Designing an antibody Fv against a bacterial DUF86 domain-containing protein

The site on this bacterial DUF86 domain-containing protein is mostly helical, with acidic, basic and aromatic side chains lying close together. The chemical problem is to cover that mixed surface while compensating for the water its charged groups lose on burial.

Target sequence: MEKLSECLTKLEPLKTKSFDDFEQDPYLRDIVERNLEVAAQCCIDIANRVISIEDLEKPEDYYSAFITLGQAGILPLKFARSFAGIAGFRNILVHEYIQIDWHEVYRNLHRLDDFYHFADCIKAWMKK

Starting Fv: VH: QVQLQESGPGLVKPSQTLSLTCSFSGFSFTAPYIYLGWIRQPSGKGLEWLAYIDPNDVKFYNPSLKSRLTISKDTSKNQVSLKITSVTAADTAVYFCARGRYYSFDYWGQGTLVTVSS VL: DIQMTQSTSSLSASVGDRVTITCRASQRIDDYVAWYQQKPGKAVKLLIYFAETLESGVPSRFSGSGSGTDYTLTISSLQQEDFATYFCQQYDFGRYTFGQGTKLEIK

A model of the two together, with the target as the first chain:
């Protein structure tokens, strides 16, 4: 939770940059990409920990981890299916031999509320 | 209990600056996924989003109006303000303050009518 | 520049009816779609967010569905208090766009 919050805090002010600014600044691109990668990994790690604590069916991959949370009612199911896409996005970011679609990186910079929504659902689950 | 209360001038003359204030209570304006925004509705028409601001002063404006809009906050007073410069009759509307999270506005004020008339 | 179109501006129905209100995006969008209820003299109320998720405290007779360009709000058994104007809303890249509204009236 703390590492996720730290990454999101660094990303929030960068949302005001235009795509042109983003595209023309390799340092801005690196900062955004790195923090999105770490944020995605934090969510994957949290999902797997919740699955273990709740003794749910072990998922086959990171994508399935979020689906499992949706089926268990910990995440809203449609949100879980949409949010599971961060597993594929994270895999692209960590495999540097794959050409990064910087338009998709910029798109995810404008989807930060997905991470907050995930965190809120996890916090609500923890109060049980 | 979340509460939002708009206040505004009621009547503004063309070419002047319209200033609106939203006073809020019942929640902490500290988390970056909570934001406060302004939406307006001309009489008998639909809703138009104007701007929003988060606790860290991250701001977004409707691009069609951006040159005329300024959103600001005063966290010590639990207030968010909107200014619209160079108003015309097209700016006559009910103005709503709303709290946002998760790409939607979960709490709205009652709205305040602003009429632009010479 | 995404537009949300509610093709029906006014709809008449009776208590107990099943009512469906539609909203069409001018291009494919993500499912960041919300539905609102507006009554005269009342604060606007969020009903549905993320296309299908029911806001806390909203009666279960309300439901949302859709993807891509076509989104719907359904009221499974209309109640007297449901006569109101309904708006859809989308989010994309820091911008919010509303439909023009559908007024639901007593038949």
């Amino acid at each position: 939770m703390e590492k996720l919050s730290e990454c999101l805090t660094k990303l929030e002010p960068l949302k005001t940059k235009s795509f042109d600014d983003f595209e023309q600044d390799p340092y801005l691109r690196d900062i955004v990409e790195r923090n999105l990668e770490v944020a995605a990994q934090c969510c994957i790690d949290i999902a797997n920990r919740v699955i273990s604590i709740e003794d749910l069916e072990k998922p086959e991959d990171y994508y399935s981890a979020f689906i499992t949370l949706g089926q268990a009612g910990i995440l809203p199911l449609k949100f879980a299916r949409s949010f599971a896409g961060i597993a594929g996005f994270r895999n692209i970011l960590v495999h540097e031999y794959i050409q990064i679609d910087w338009h998709e990186v910029y798109r995810n910079l404008h989807r930060l509320d997905d991470f907050y929504h995930f965190a809120d659902c996890i916090k609500a689950w923890m109060k049980k | 209990q979340v509460q939002l209360q708009e206040s505004g001038p009621g009547l503004v003359k063309p070419s002047q600056t319209l200033s609106l204030t939203c006073s809020f209570s019942g929640f902490s304006f500290t988390a970056p996924y909570i934001y406060l925004g302004w939406i307006r509705q001309p009489s008998g028409k639909g809703l138009e989003w104007l701007a929003y601001i988060d606790p860290n002063d991250v701001k977004f404006y409707n691009p069609s109006l951006k040159s005329r809009l300024t959103i600001s906050k005063d966290t010590s007073k639990n207030q968010v303000s909107l200014k619209i410069t160079s108003v015309t009759a097209a700016d006559t509307a009910v103005y709503f303050c709303a709290r946002g999270r998760y790409y939607s506005f979960d709490y709205w004020g009652q709205g305040t009518l602003v009429t632009v008339s010479s | 520049d995404i537009q949300m179109t509610q093709s029906t501006s006014s709809l008449s129905a009776s208590v107990g009816d099943r009512v469906t209100i539609t909203c069409r995006a001018s291009q494919r969008i993500d499912d960041y779609v919300a539905w609102y209820q507006q009554k005269p003299g009342k604060a606007v109320k969020l009903l549905i967010y993320f296309a299908e998720t029911l806001e806390s405290g909203v009666p279960s007779r309300f439901s949302g569905s859709g993807s891509g360009t076509d989104y719907t709000l359904t009221i499974s058994s209309l109640q007297q208090e449901d006569f109101a104007t309904y708006f859809c809303q989308q989010y994309d890249f820091g911008r919010y766009t509303f439909g023009q509204g559908t007024k639901l009236e007593i038949k």

All structures and effects on binding described here come from computation, not measurement. HC and LC mark the binder's heavy and light chains, each numbered sequentially rather than by an antibody scheme. Every mutant is made from the running best and compared with it.

1. Problem: What does HC Y35K, in CDR-H1, do to the starting design? Solution: It is predicted to strengthen binding and becomes the running best. The tyrosine only grazes target D113, whereas lysine forms a salt bridge with it. That pairing probably outweighs the cost of placing a positive charge near target K15.

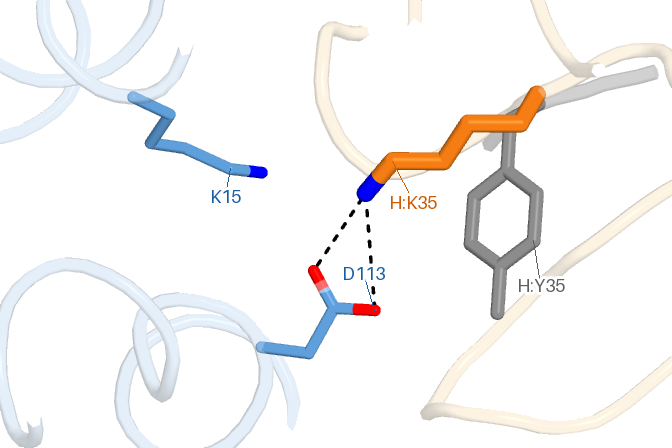
HC Y35K beside target K15 and D113, with the old side chain gray, the new one orange and target residues blue. Dashes in these pictures mark polar contacts in a single prediction; a bond that most other predictions lack is treated as absent in the text.

2. Problem: How does LC A51T fare in CDR-L2? Solution: It ranks about the same and is not kept. Threonine rests against target K78 as alanine does, while neighbouring LC E52 loses its salt bridge to that lysine. The added hydroxyl and bulk bring no evident benefit.

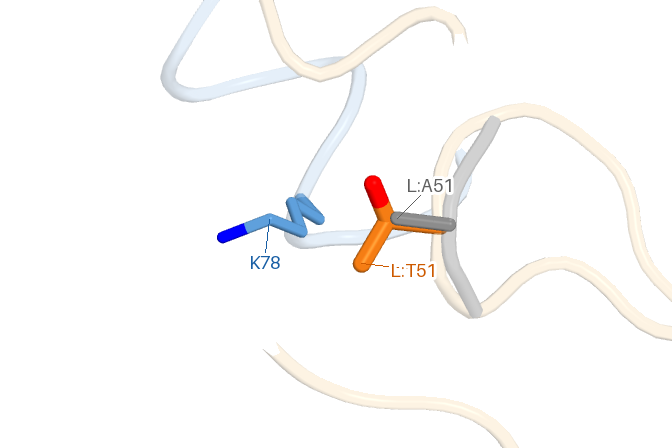
LC A51T beside target K78.

3. Problem: What is the effect of HC V58K in CDR-H2? Solution: The change is predicted to be damaging and is dropped. Valine skims target E12, P13 and T16; lysine packs against E12 and T16 and forms a salt bridge with E12. Elsewhere, HC F60 loses its packing with target H110, and HC Y103 with target R111. A new salt bridge evidently does not guarantee a better design.

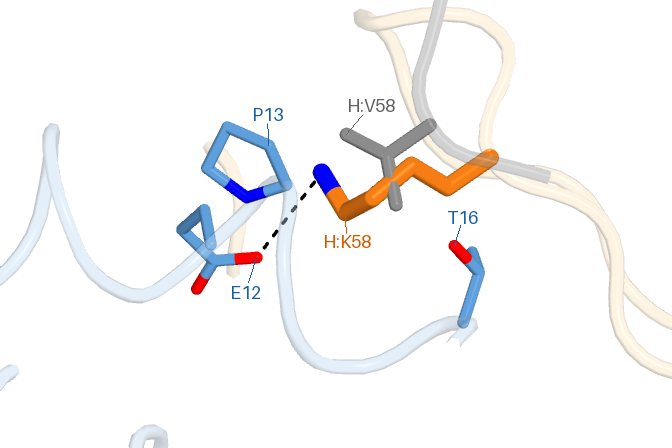
HC V58K with target E12, P13 and T16.

4. Problem: What happens with HC R101H+Y102A in CDR-H3? Solution: This mutant ranks worse. HC position 101 hardly reaches target D120 with either side chain. HC Y102, however, lies against target Y116, H117 and D120 and hydrogen-bonds to D113 and D120, while alanine merely brushes D113. LC F50 also loses contact with target K78 and S82. The missing ring is the likelier cause, though the changes are not tested separately.

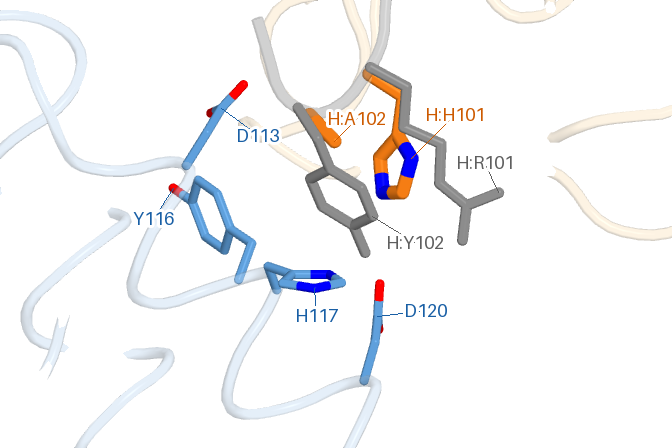
HC R101H+Y102A with target D113, Y116, H117 and D120.

5. Problem: Does LC E52D, a shorter acid in CDR-L2, make a difference? Solution: It is predicted to be tolerated, and the running best stands. Aspartate still touches target K78 but gives up the salt bridge, suggesting that this pairing contributes little.

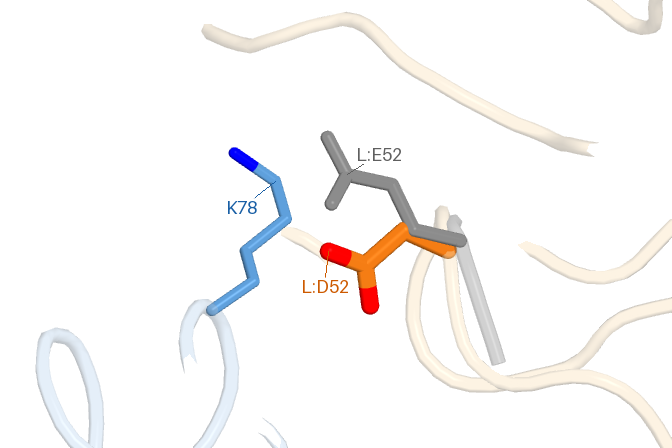
LC E52D next to target K78.

6. Problem: Where does LC F93L, in CDR-L3, rank? Solution: It ranks better and is carried forward. Leucine sits against target Y106, R107 and H110, as phenylalanine does. LC D92 gains a salt bridge to target R107, although packing is lost between HC Y102 and target D120 and between LC F50 and target K78. The smaller nonpolar side chain may let the loop settle more comfortably.

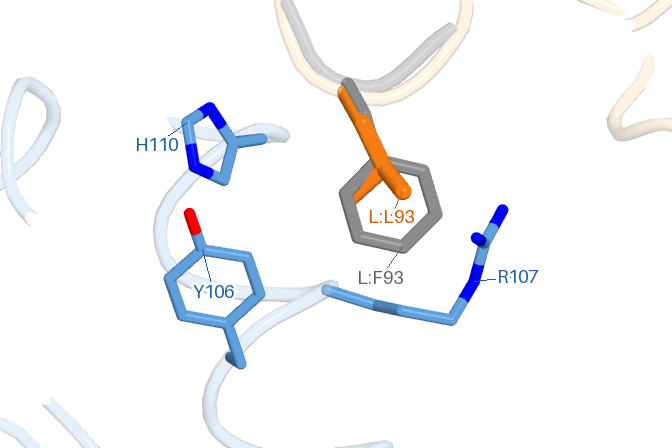
LC F93L with target Y106, R107 and H110.

7. Problem: What if the same position takes an acid, LC L93D? Solution: Binding is predicted to weaken, so leucine stays. Aspartate loses target Y106 and scarcely reaches R107 and H110. Despite the nearby arginine, this patch seems to reward nonpolar packing more than an opposite charge.

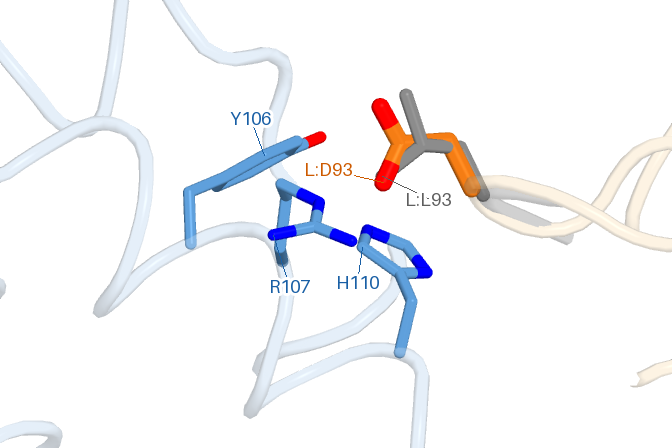
LC L93D with target Y106, R107 and H110.

8. Problem: How does HC Y102V + LC E52T compare? Solution: The pair ranks worse. Valine keeps contact with target H117 but loses the tyrosine's packing against target Y116 and its hydrogen bond to D120. Threonine touches target K78 just as glutamate does in the running best, so the HC change probably accounts for the decline.

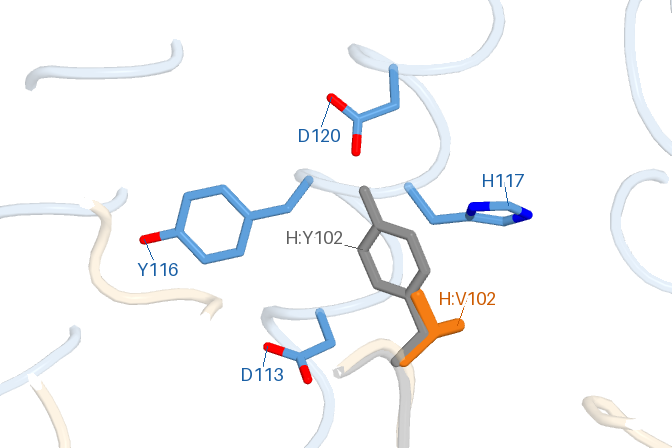
HC Y102V with target D113, Y116, H117 and D120.

9. Problem: What comes of HC Y33H + LC L93S? Solution: Together they are predicted to be damaging. Histidine preserves the packing against target Y116 and adds a hydrogen bond to target D120, which HC Y102 now also leans on. Serine trades leucine's coverage of target Y106, R107 and H110 for a faint touch of H110. That resembles LC L93D and plausibly explains the result, though neither change is isolated.

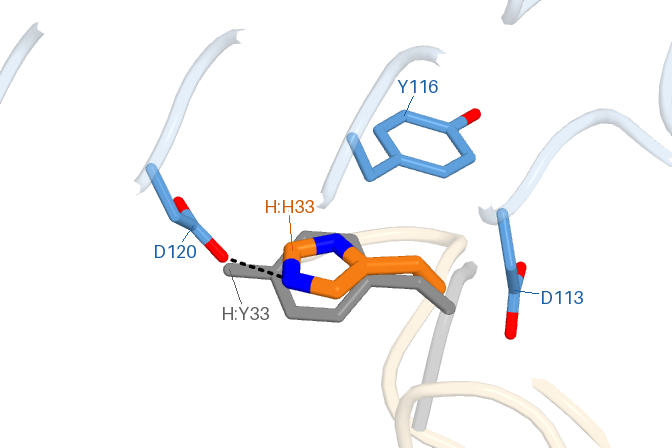
HC Y33H with target D113, Y116 and D120.

10. Problem: What does HC Y103K do in CDR-H3? Solution: It is predicted to weaken binding greatly. Tyrosine packs against target R111, D113 and D114, hydrogen-bonding to their backbone and to the D114 side chain. Lysine replaces all this with salt bridges to the aspartates. A flexible charge apparently cannot substitute for a rigid ring with a well-placed hydroxyl.

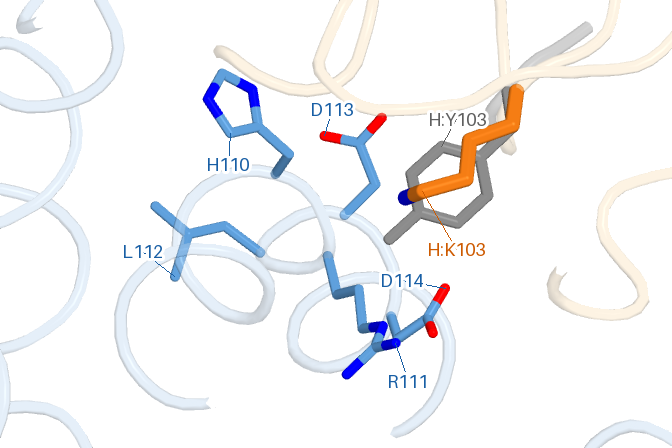
HC Y103K with target residues H110 through D114.

11. Problem: How does the design respond to LC D30G in CDR-L1? Solution: Its rank is essentially unchanged, and aspartate is retained. Salt bridges to target R107 and R111 disappear, and glycine makes no lasting contact. Those bridges may earn little more than they cost in lost hydration.

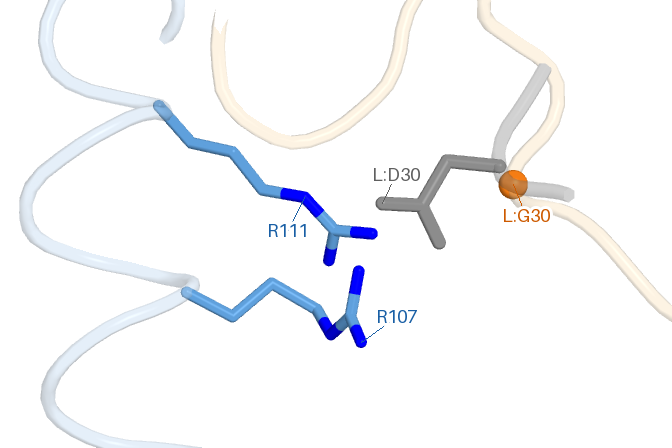
LC D30G near target R107 and R111.

12. Problem: What is the outcome of HC V58I+G100L? Solution: The combination is predicted to be advantageous and becomes the running best. Isoleucine packs against target E12, which valine only brushes. At HC position 100 in CDR-H3, neither glycine nor leucine holds a contact with the target, so any effect is presumably indirect, perhaps through loop shape. Neither change can take the credit alone.

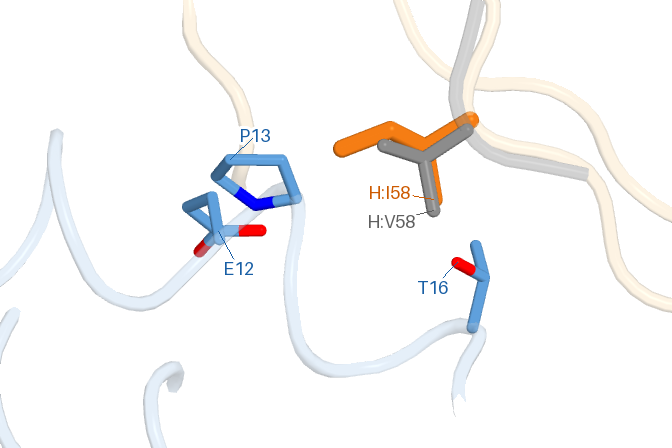
HC V58I with target E12, P13 and T16.

13. Problem: Where does HC Y33K + LC D30E land? Solution: It ranks about level and is not adopted. Lysine keeps the contact with target Y116 and forms a salt bridge with target D120, but approaches the like charge of target K123. HC P32 and HC Y102 lose their packing with Y116, the latter gaining some with D120. Glutamate preserves the bridge to target R111. Gains and losses may cancel.

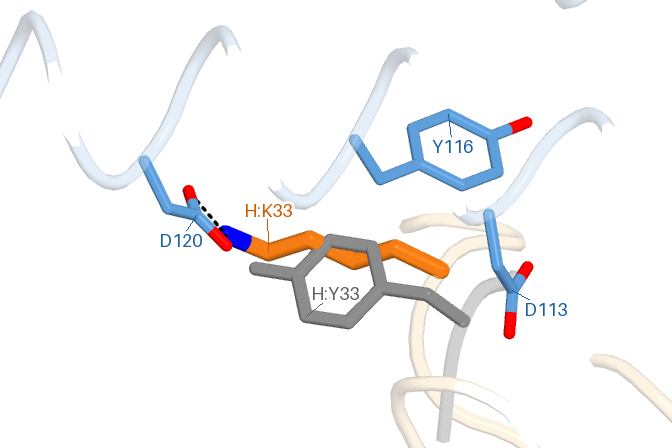
HC Y33K with target D113, Y116 and D120.

14. Problem: What follows from HC D54K+Y102R? Solution: This mutant ranks far worse. Lysine turns a like-charge encounter with target E12 into a salt bridge, but sits near target K15, and HC P32 loses its contact with E12. Arginine keeps only target H117, giving up the packing against Y116 and the hydrogen bonds to the Y116 backbone and D120. Losing the tyrosine fits the earlier declines, though the lysine may contribute too.

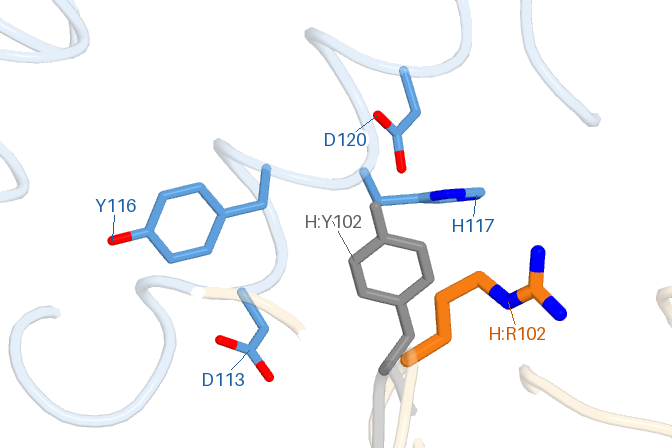
HC Y102R with target D113, Y116, H117 and D120.

15. Problem: How does HC I58R fare? Solution: It is predicted to be tolerated, with isoleucine staying in place. Arginine packs against target P13 as well as E12. HC Y103 gains packing with target R111, while HC F60 loses target H110. Positive charge alone therefore seems not to explain HC V58K, which has a different background; the contacts leave the difference unresolved.

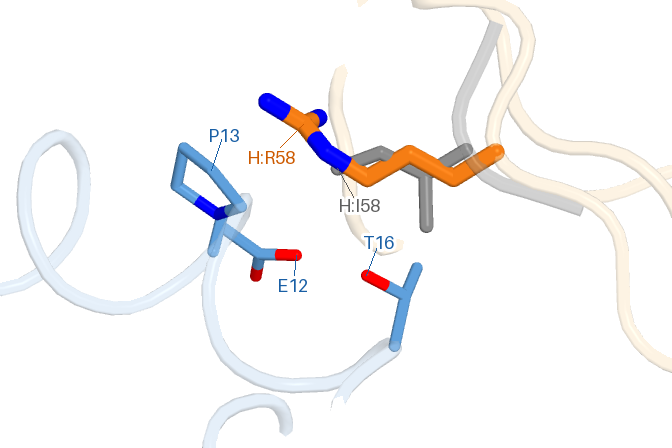
HC I58R with target E12, P13 and T16.

16. Problem: What is the effect of LC E52A? Solution: Predicted binding hardly moves, and the running best is unchanged. Alanine touches target K78 as glutamate does, and HC Y103 gains packing with target R111. The acid again appears dispensable.

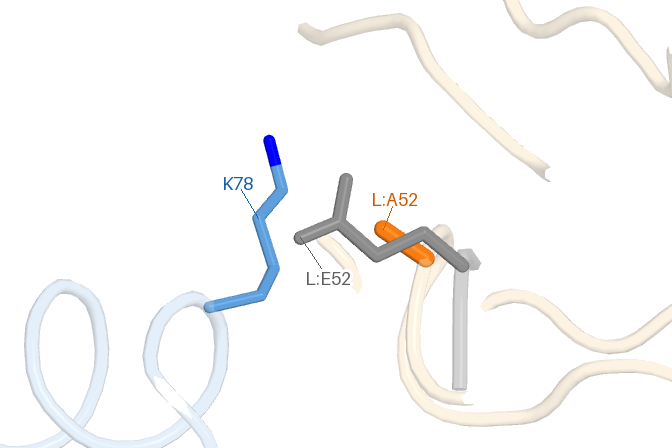
LC E52A beside target K78.

17. Problem: Does LC D92E, a longer acid in CDR-L3, alter the ranking? Solution: It ranks about the same and is not kept. Glutamate retains the salt bridge to target R107 and adds one to R111, while HC Y102 gains packing with target D113. As at LC position 30, pairing with these arginines seems to matter little.

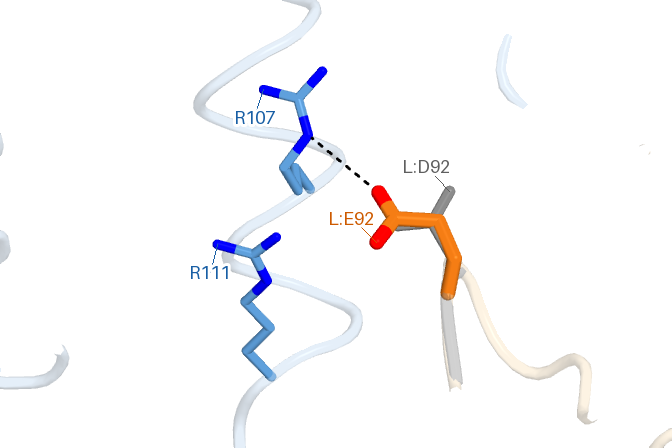
LC D92E near target R107 and R111.

The overall best is mutant 12, which carries HC Y35K+V58I+G100L and LC F93L. It ranks far better than the start, and its interface is predicted with confidence.

Final Fv: VH: QVQLQESGPGLVKPSQTLSLTCSFSGFSFTAPYIKLGWIRQPSGKGLEWLAYIDPNDIKFYNPSLKSRLTISKDTSKNQVSLKITSVTAADTAVYFCARLRYYSFDYWGQGTLVTVSS VL: DIQMTQSTSSLSASVGDRVTITCRASQRIDDYVAWYQQKPGKAVKLLIYFAETLESGVPSRFSGSGSGTDYTLTISSLQQEDFATYFCQQYDLGRYTFGQGTKLEIK

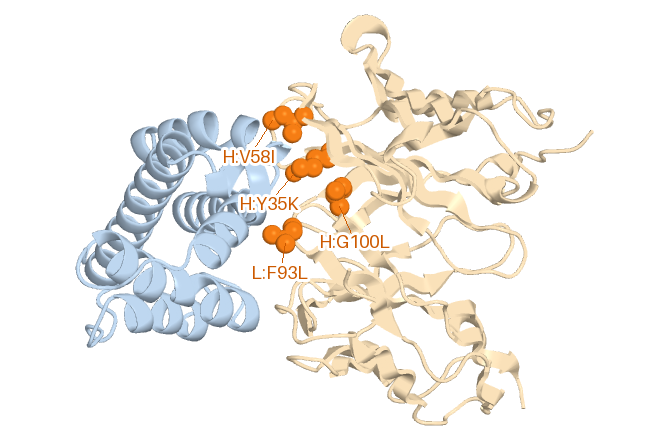
The final complex, with the target pale blue, the binder pale orange and side chains that differ from the start as orange spheres.

What does this target want from a binder? The predictions favor tyrosines at the centre of the interface: HC Y103 against target R111, D113 and D114, and HC Y102 against target Y116, H117 and D120. The evidence for HC Y103 is direct, whereas that for HC Y102 comes from paired changes. They also favor lysine at HC 35, opposite target D113, and leucine at LC 93, covering target Y106, R107 and H110. Isoleucine at HC 58 and leucine at HC 100 are favored as a pair.

LC positions 30, 51, 52 and 92 appear more forgiving. The predictions argue against a small polar residue at LC 93, lysine at HC 58 and, above all, trading a packed, hydrogen-bonded tyrosine for a charge merely because an opposite charge lies nearby.